# A minibinder against a MaoC-like domain

The starting design was a 94-residue minibinder modelled against a MaoC-like domain-containing protein from Hyphomicrobiales.

Target: MATEAEKILSPKETGPILRHHLVEWCAAENDYYNIHYDDRAALEMGLASTPVQGTYKFALFGEMVRAWLKGRGRLLRISASYRKPDFEGASLRLGGEITGREDRVLTISLFLENGSGERTTTGQAVVRLNDDG

Starting binder: MTKEEIKEQIARLLAKKKLPAPDLKELRKLAKQIAEHGAALSASALAIIRALDAIDPDDDAVDEDGNPLIKEVEIEKGKDEDGNPSKTITAKEN

Predicted structure:
Amino acid sequence: MATEAEKILSPKETGPILRHHLVEWCAAENDYYNIHYDDRAALEMGLASTPVQGTYKFALFGEMVRAWLKGRGRLLRISASYRKPDFEGASLRLGGEITGREDRVLTISLFLENGSGERTTTGQAVVRLNDDG
Amino acid sequence: MTKEEIKEQIARLLAKKKLPAPDLKELRKLAKQIAEHGAALSASALAIIRALDAIDPDDDAVDEDGNPLIKEVEIEKGKDEDGNPSKTITAKEN
Repeated sequence: MATEAEKILSPKETGPILRHHLVEWCAAENDYYNIHYDDRAALEMGLASTPVQGTYKFALFGEMVRAWLKGRGRLLRISASYRKPDFEGASLRLGGEITGREDRVLTISLFLENGSGERTTTGQAVVRLNDDG
Repeated sequence: MTKEEIKEQIARLLAKKKLPAPDLKELRKLAKQIAEHGAALSASALAIIRALDAIDPDDDAVDEDGNPLIKEVEIEKGKDEDGNPSKTITAKEN
């Protein structure tokens, strides 16, 4: 099966990431670092607002890749680099591009952009496509 | 188990540097239990769990000998070449 014609993953948007999403994320990780939900704490740290967790953004990459795979393979490696914060209220646009292939193993470059088009988080996934089954 | 207990167990598993296959099975089990509670955990919370398992979570994915396809997952935190905080999850196949 040849899948090399598709080099760009379908983009995905989060819609506005709101306070309650960040609080739910704290609960999911059992990590209640209060800059994510307490305006005063965020301001005392010099932040403009409550920031979105890096792990939240990491999970967005994971879900995009999983959805793109649709059972056609498995994720072998995924990474993210957190270059700039994103804040409560942001809508993030996720995307990816296949940048390499060796046999059935694909390397995918990942990014997410804020509303200004800045790539605040970048990453990479390595996936193995099924033999064809 | 209560919602809080389930969340705490998930957090403990995700804090480990290495998760062998039994831990991955337990993580999937806990993810199903939290969903059964009708829990308000966002789809984003479940996506971290799924990122640790590169394959659909409803699996009994095994090789021809009955071994799990994924032997172990390794979780690393560090910095990229520019010094930005980074996270990497690697699945080790059998």

Every structure and binding effect described here was calculated, not measured.

The binder's third strand ran along a target strand, making backbone hydrogen bonds to the target's L76, I78, A80 and Y82. Its third helix lay across the target's W25, A59, R66 and L75. The binder's D80 and D82 formed salt bridges with the target's R83, and its E93 formed one with the target's R128.

Each design was compared with the incumbent, the best binder up to that point.

## The paired strand and the third helix

The first design combined I55A, N84G and E93L. The binder's I55 had grazed the target's R74, N84 had rested on its R83, and E93 had met its L76 and R128. Predicted binding was greatly reduced, and no reliable complex emerged. Losing the salt bridge may have mattered, as may the smaller side chains.

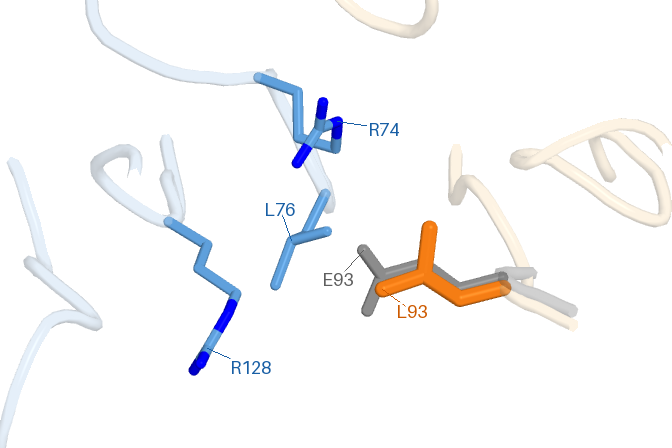
E93L near the target's R74, L76 and R128, with the old side chain gray, the new one orange and target residues blue. The close-ups each come from a single predicted structure, whose polar contacts are dashed; some don't hold up in repeat predictions, and the text doesn't count them.

Next came I48A, S86T and K87L, at residues that had touched the target's W25 and A59, S81, and F58, respectively. Predicted binding was essentially unchanged. The binder's A48 lost contact, while T86 and L87 kept their partners and the backbone bond to the target's A80 survived. Apparently the isoleucine was dispensable.

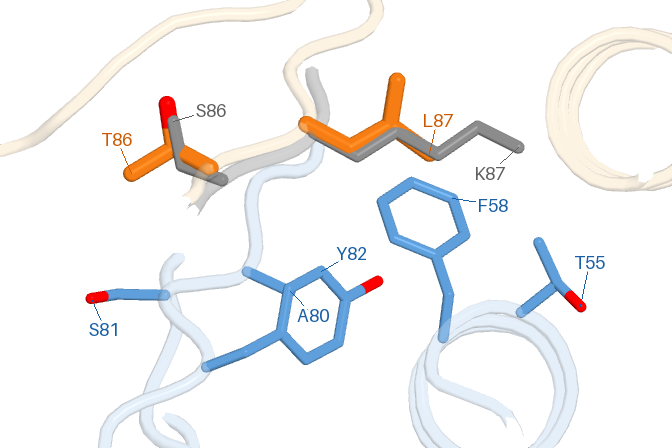
K87L and S86T beside the target's F58, A80 and S81.

A45H, A54S and E93A replaced an alanine skimming the target's W25 and A28, an alanine bonded to its L75, and the glutamate paired with its R128. The calculation disfavored this set. The binder's H45 reached the target's A28, and S54 kept the backbone bond and added the target's R66, but A93 held nothing. The missing salt bridge was a plausible cause, though not isolated.

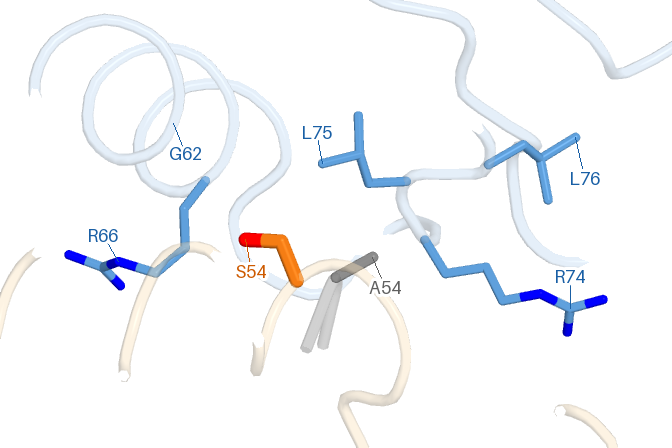
A54S near the target's R66 and L75.

K18G and D53S changed residues with no lasting target contact, and came with I48A, which again shortened the side chain on the target's W25 and A59. Predicted binding stayed about level. The binder shifted, gathering A48, A51 and L52 around the target's W25 and bonding S44 to its E24, while A54 left its L75. Gains and losses perhaps cancelled.

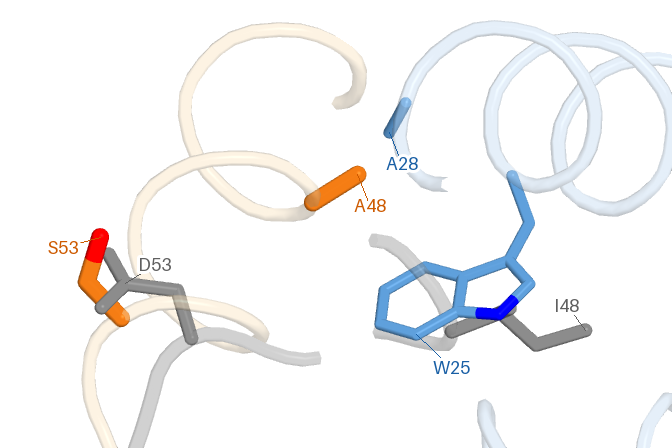
I48A and D53S near the target's W25 and A28, with the old binder superposed on the new pose.

L69F, D80L and E93N altered a contact with the target's R74, a hydrogen bond and salt bridge to its S81 and R83, and the link to its R128. The combination was predicted to be very harmful, leaving no trustworthy pose. Removing acids opposite arginines at both ends of the strand could explain this.

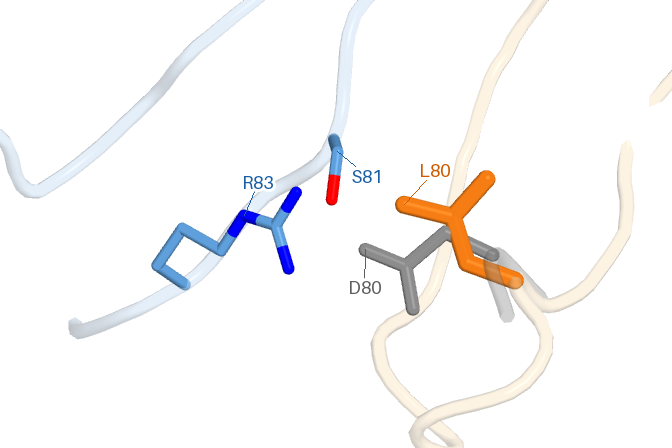
D80L beside the target's S81 and R83.

K87Q was tested alone, where the lysine had lain against the target's F58 and bonded to its A80 through the backbone. Predicted binding was improved, and this design became the incumbent. Glutamine kept both interactions, while the binder's S42 gained the target's A28 and E29, and A43 gained its W25. Losing a positive charge near an arginine-rich surface might have helped, but the earlier design with uncharged leucine showed no gain, so charge was probably not the whole story.

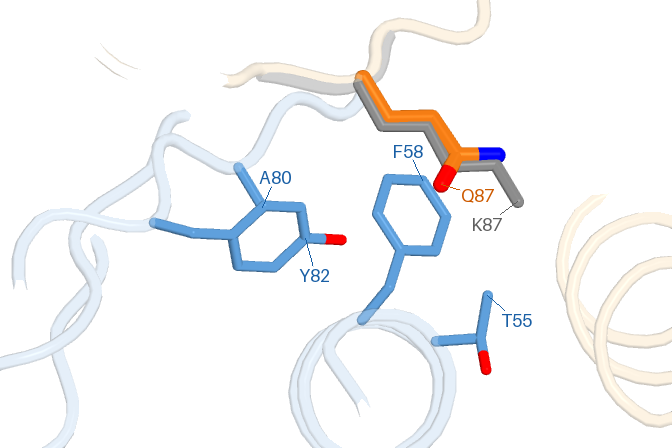
K87Q beside the target's F58 and A80.

## The loop before the third helix

S42Y replaced the serine that made a backbone bond to the target's A28 and touched its E29. This design was predicted to bind far more weakly. The tyrosine only brushed the target's A27, and the binder's A43 lost the target's E29, although R50 found a salt bridge to its E63. The ring was probably too bulky for the loop to sit closely.

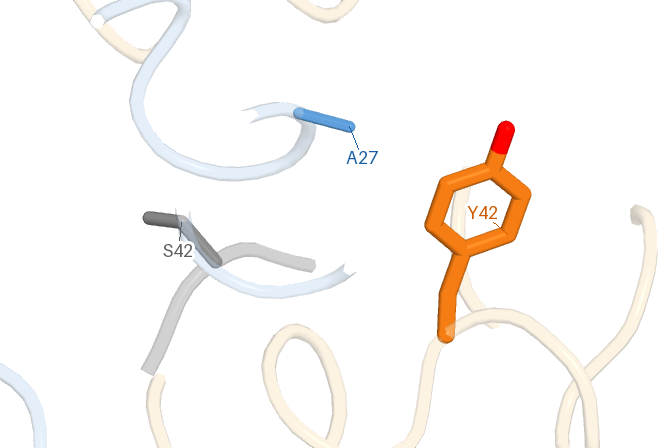
S42Y near the target's A27, with the old binder superposed on the new pose.

Before A43T, P85N and S86V, the binder's A43 had touched the target's W25 and E29, P85 had paired with its Y82, and S86 had lightly met the same strand. Together they were predicted to be harmless. The binder's T43 hydrogen-bonded to the target's T55, N85 kept the backbone pairing, and V86 touched the target's S81. The binder's S42 lost its contacts, so these were apparently replaceable.

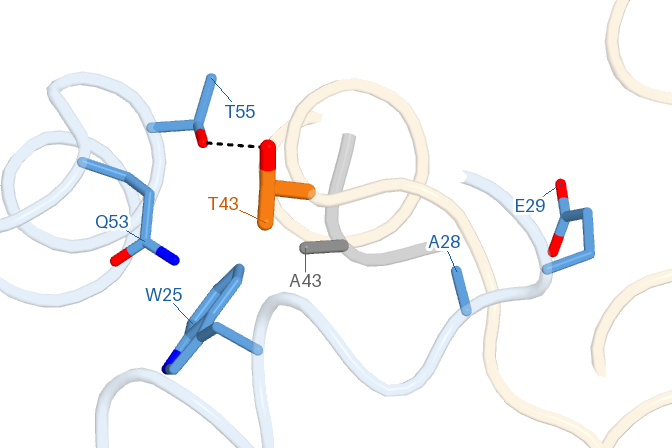
A43T among the target's W25, E29, Q53 and T55.

L41S and S42E changed residues beside the target's A28 and E29, while P57I changed one against its R74. Predicted binding was reduced. The binder moved, none of the new residues made steady contact, and its D80 lost the salt bridge to the target's R83. Glutamate may have been unwelcome near the target's E29.

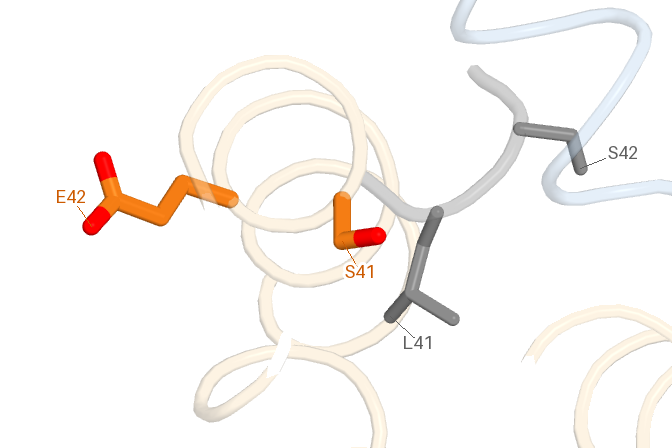
L41S and S42E, with the old binder superposed on the new pose and no target residue close enough to draw.

## The strand and its surroundings

D56P, Q87S and E93F removed the side chains paired with the target's R74, lying on its F58, and paired with its R128. The calculation strongly disfavored them and could not place the binder with confidence. Lost charge pairing was again a possible cause, as was backbone strain from proline.

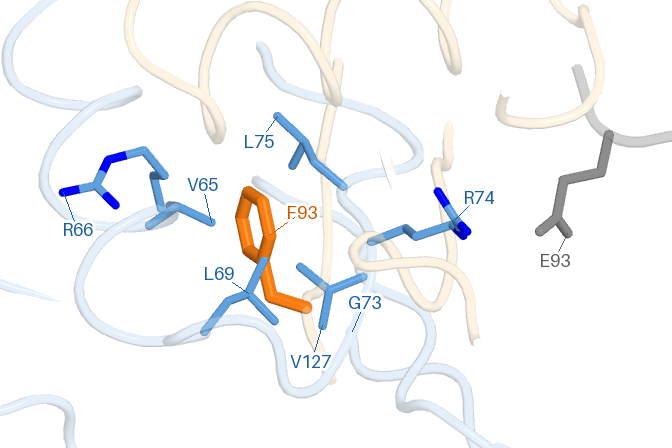
E93F near the target's R66, R74 and L75, with the variant superposed on the incumbent's pose.

D80H, Q87W and T88Y changed residues facing the target's S81 and R83, F58, and R77 and S79, respectively. Predicted binding fell sharply, with no dependable pose. The rings may have crowded the paired strands, and the salt bridge from the binder's D80 was also sacrificed.

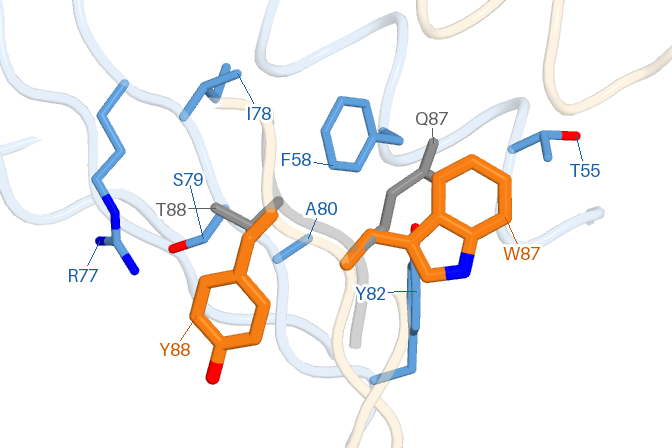
Q87W and T88Y near the target's F58, R77 and S79.

I34L and H37L lay in the binder's second helix, without steady target contact, and accompanied A43G, at the alanine touching the target's W25 and E29. The trio was predicted to be helpful and was carried forward. The leucines stayed off the target, G43 only skimmed its W25 and T55, and the binder's E93 gained a salt bridge to its R74. A subtle reseating was possible, but the contacts did not show which mutation helped.

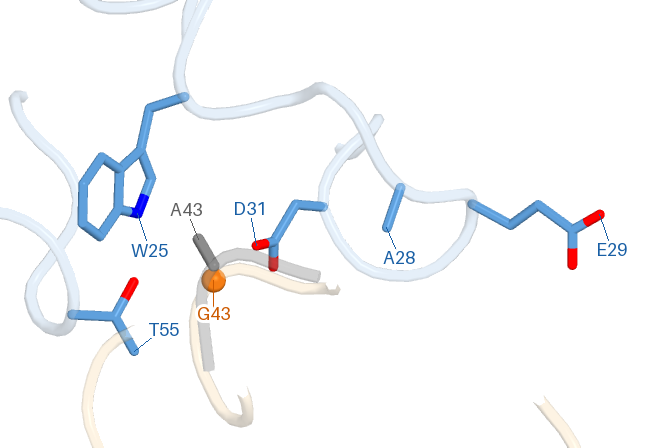
A43G near the target's W25, E29 and T55.

## The end of the third helix and the strand's flanks

S42Y returned with A54K and D56L. The binder's S42 and D56 now only grazed the target's A28 and R74, while A54 sat against its R66 and L75. Predicted binding was much reduced. The pose shifted, K54 left the target's L75 for its E63, and the binder's residues 53, 54 and 56 made backbone bonds to its R66. S42Y, already costly alone, could have accounted for the drop.

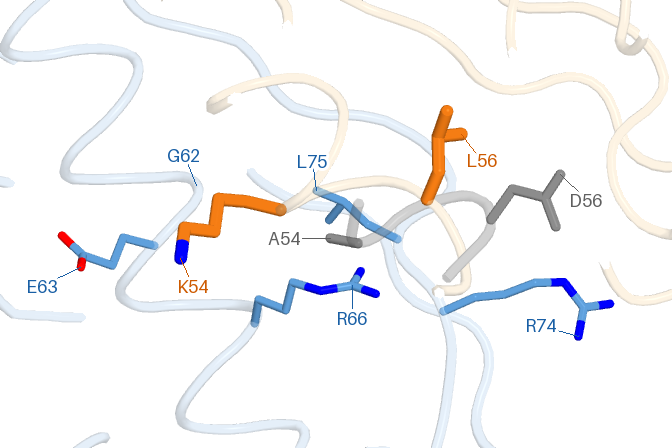
A54K and D56L near the target's E63, R66 and L75.

A54L and D56N revisited two of those positions, joined by T90S, where threonine had hydrogen-bonded to the target's R77. This design was predicted to bind more tightly and took over as incumbent. The binder's L54 kept the target's R66 and L75, backbone bond included. Its N56 made no lasting contact, S90 merely rested on the target's R77, and S44 gained the target's T55. Leucine plausibly filled the space beside the target's L75 better, though it was never tested alone.

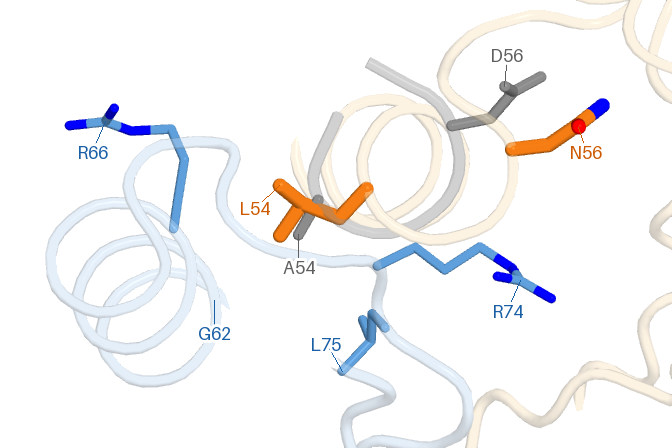
A54L and D56N near the target's R66, R74 and L75.

A51E, N84Y and P85D changed residues that had brushed the target's L75, leaned on its R83 and paired with its Y82. Predicted binding hardly moved. The binder's E51 reached the target's F58 and G62, Y84 met its Y82 and R83, and D85 preserved the pairing. The binder's R50 gained a salt bridge to the target's E63 but approached its like-charged R66, possibly offsetting the gains.

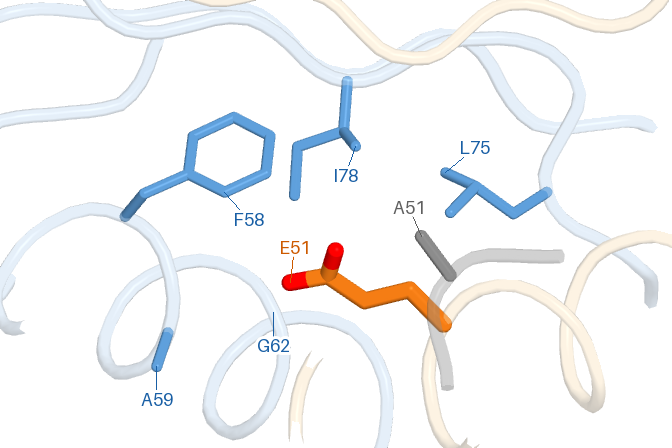
A51E near the target's F58 and G62.

L54E, S86L and E93W replaced the leucine on the target's R66 and L75, a serine lightly touching its strand, and the glutamate bridging its R74 and R128. The calculation heavily disfavored the result. In a shifted pose, the binder's E54 only grazed the target's R66, L86 touched its S81, and W93 retained just its L76. Losing both the nonpolar contact and the salt bridges probably loosened this end of the interface.

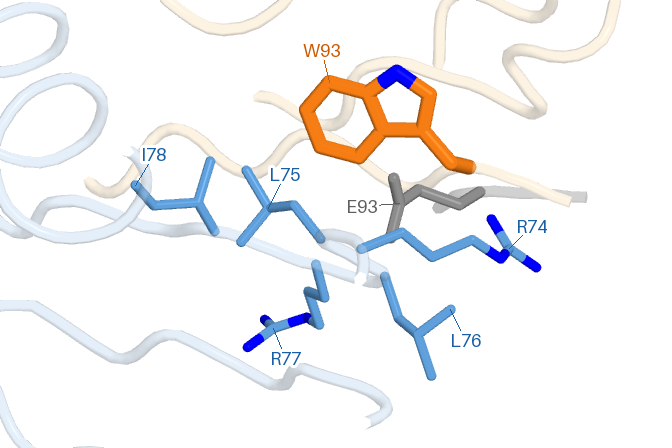
E93W near the target's R74 and L76, with the old binder superposed on the new pose.

I55Y, alone, enlarged a residue lying against the target's L75. It was predicted to be severely harmful. Tyrosine still touched that leucine, and the binder's S44 lost the target's T55, but the contacts did not explain so large a drop. The ring may have fitted poorly within the binder itself.

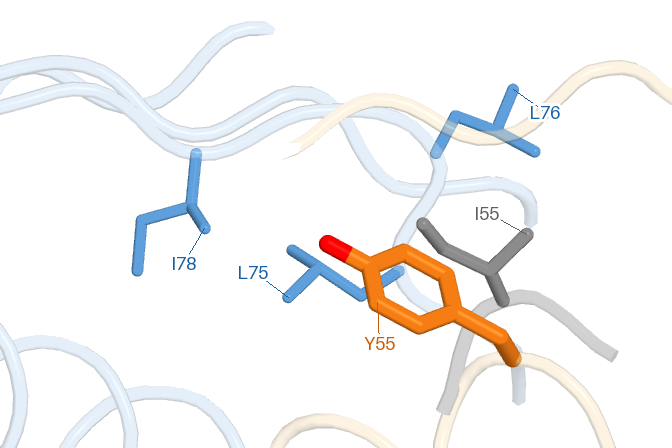
I55Y near the target's L75, L76 and I78.

D82N neutralized an aspartate paired with the target's R83. Predicted binding was about the same, and the incumbent stayed. Asparagine only brushed the arginine, suggesting that the binder's D80 supplied enough charge pairing there.

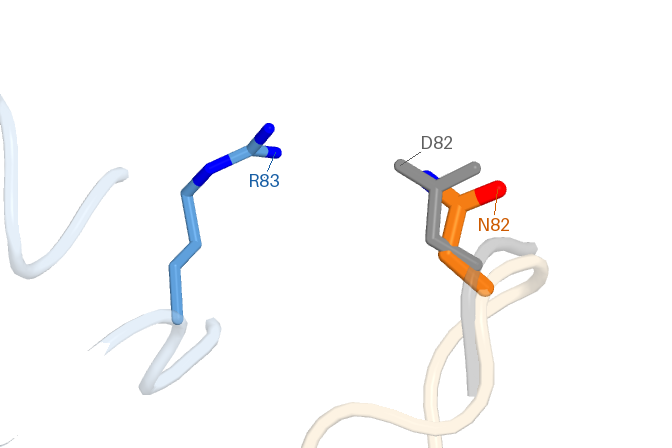
D82N beside the target's R83.

## What the target wants

The best design carried K87Q, then I34L, H37L and A43G, then A54L, D56N and T90S. It had a confidently modelled interface and was predicted to bind far more tightly than the start.

Final binder: MTKEEIKEQIARLLAKKKLPAPDLKELRKLAKQLAELGAALSGSALAIIRALDLINPDDDAVDEDGNPLIKEVEIEKGKDEDGNPSQTISAKEN

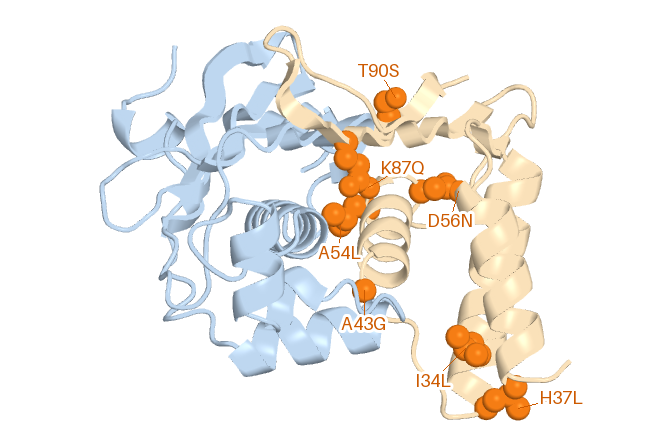
The final complex, with the target pale blue, the binder pale orange and side chains differing from the start as orange spheres.

The predictions favor a binder strand paired through residues 85, 87, 89 and 91 with the target's Y82, A80, I78 and L76, with Q87 and I89 against the target's F58. They favor acids at both ends: the binder's D80 for the target's R83, and E93 for its R74 and R128. Every design replacing either fared worse, though always alongside other mutations.

On the binder's helix, the calculations favor aliphatic residues at 54 and 55 against the target's L75, with small residues at 42 and 43 in the preceding loop. Binder positions 48, 82, 85 and 86 tolerated change. The clearest things to avoid are tyrosine at 42 or 55, each predicted to be very costly alone. Charge at 54 and large rings at 87 and 88 are also suspect, although they appeared only in combinations.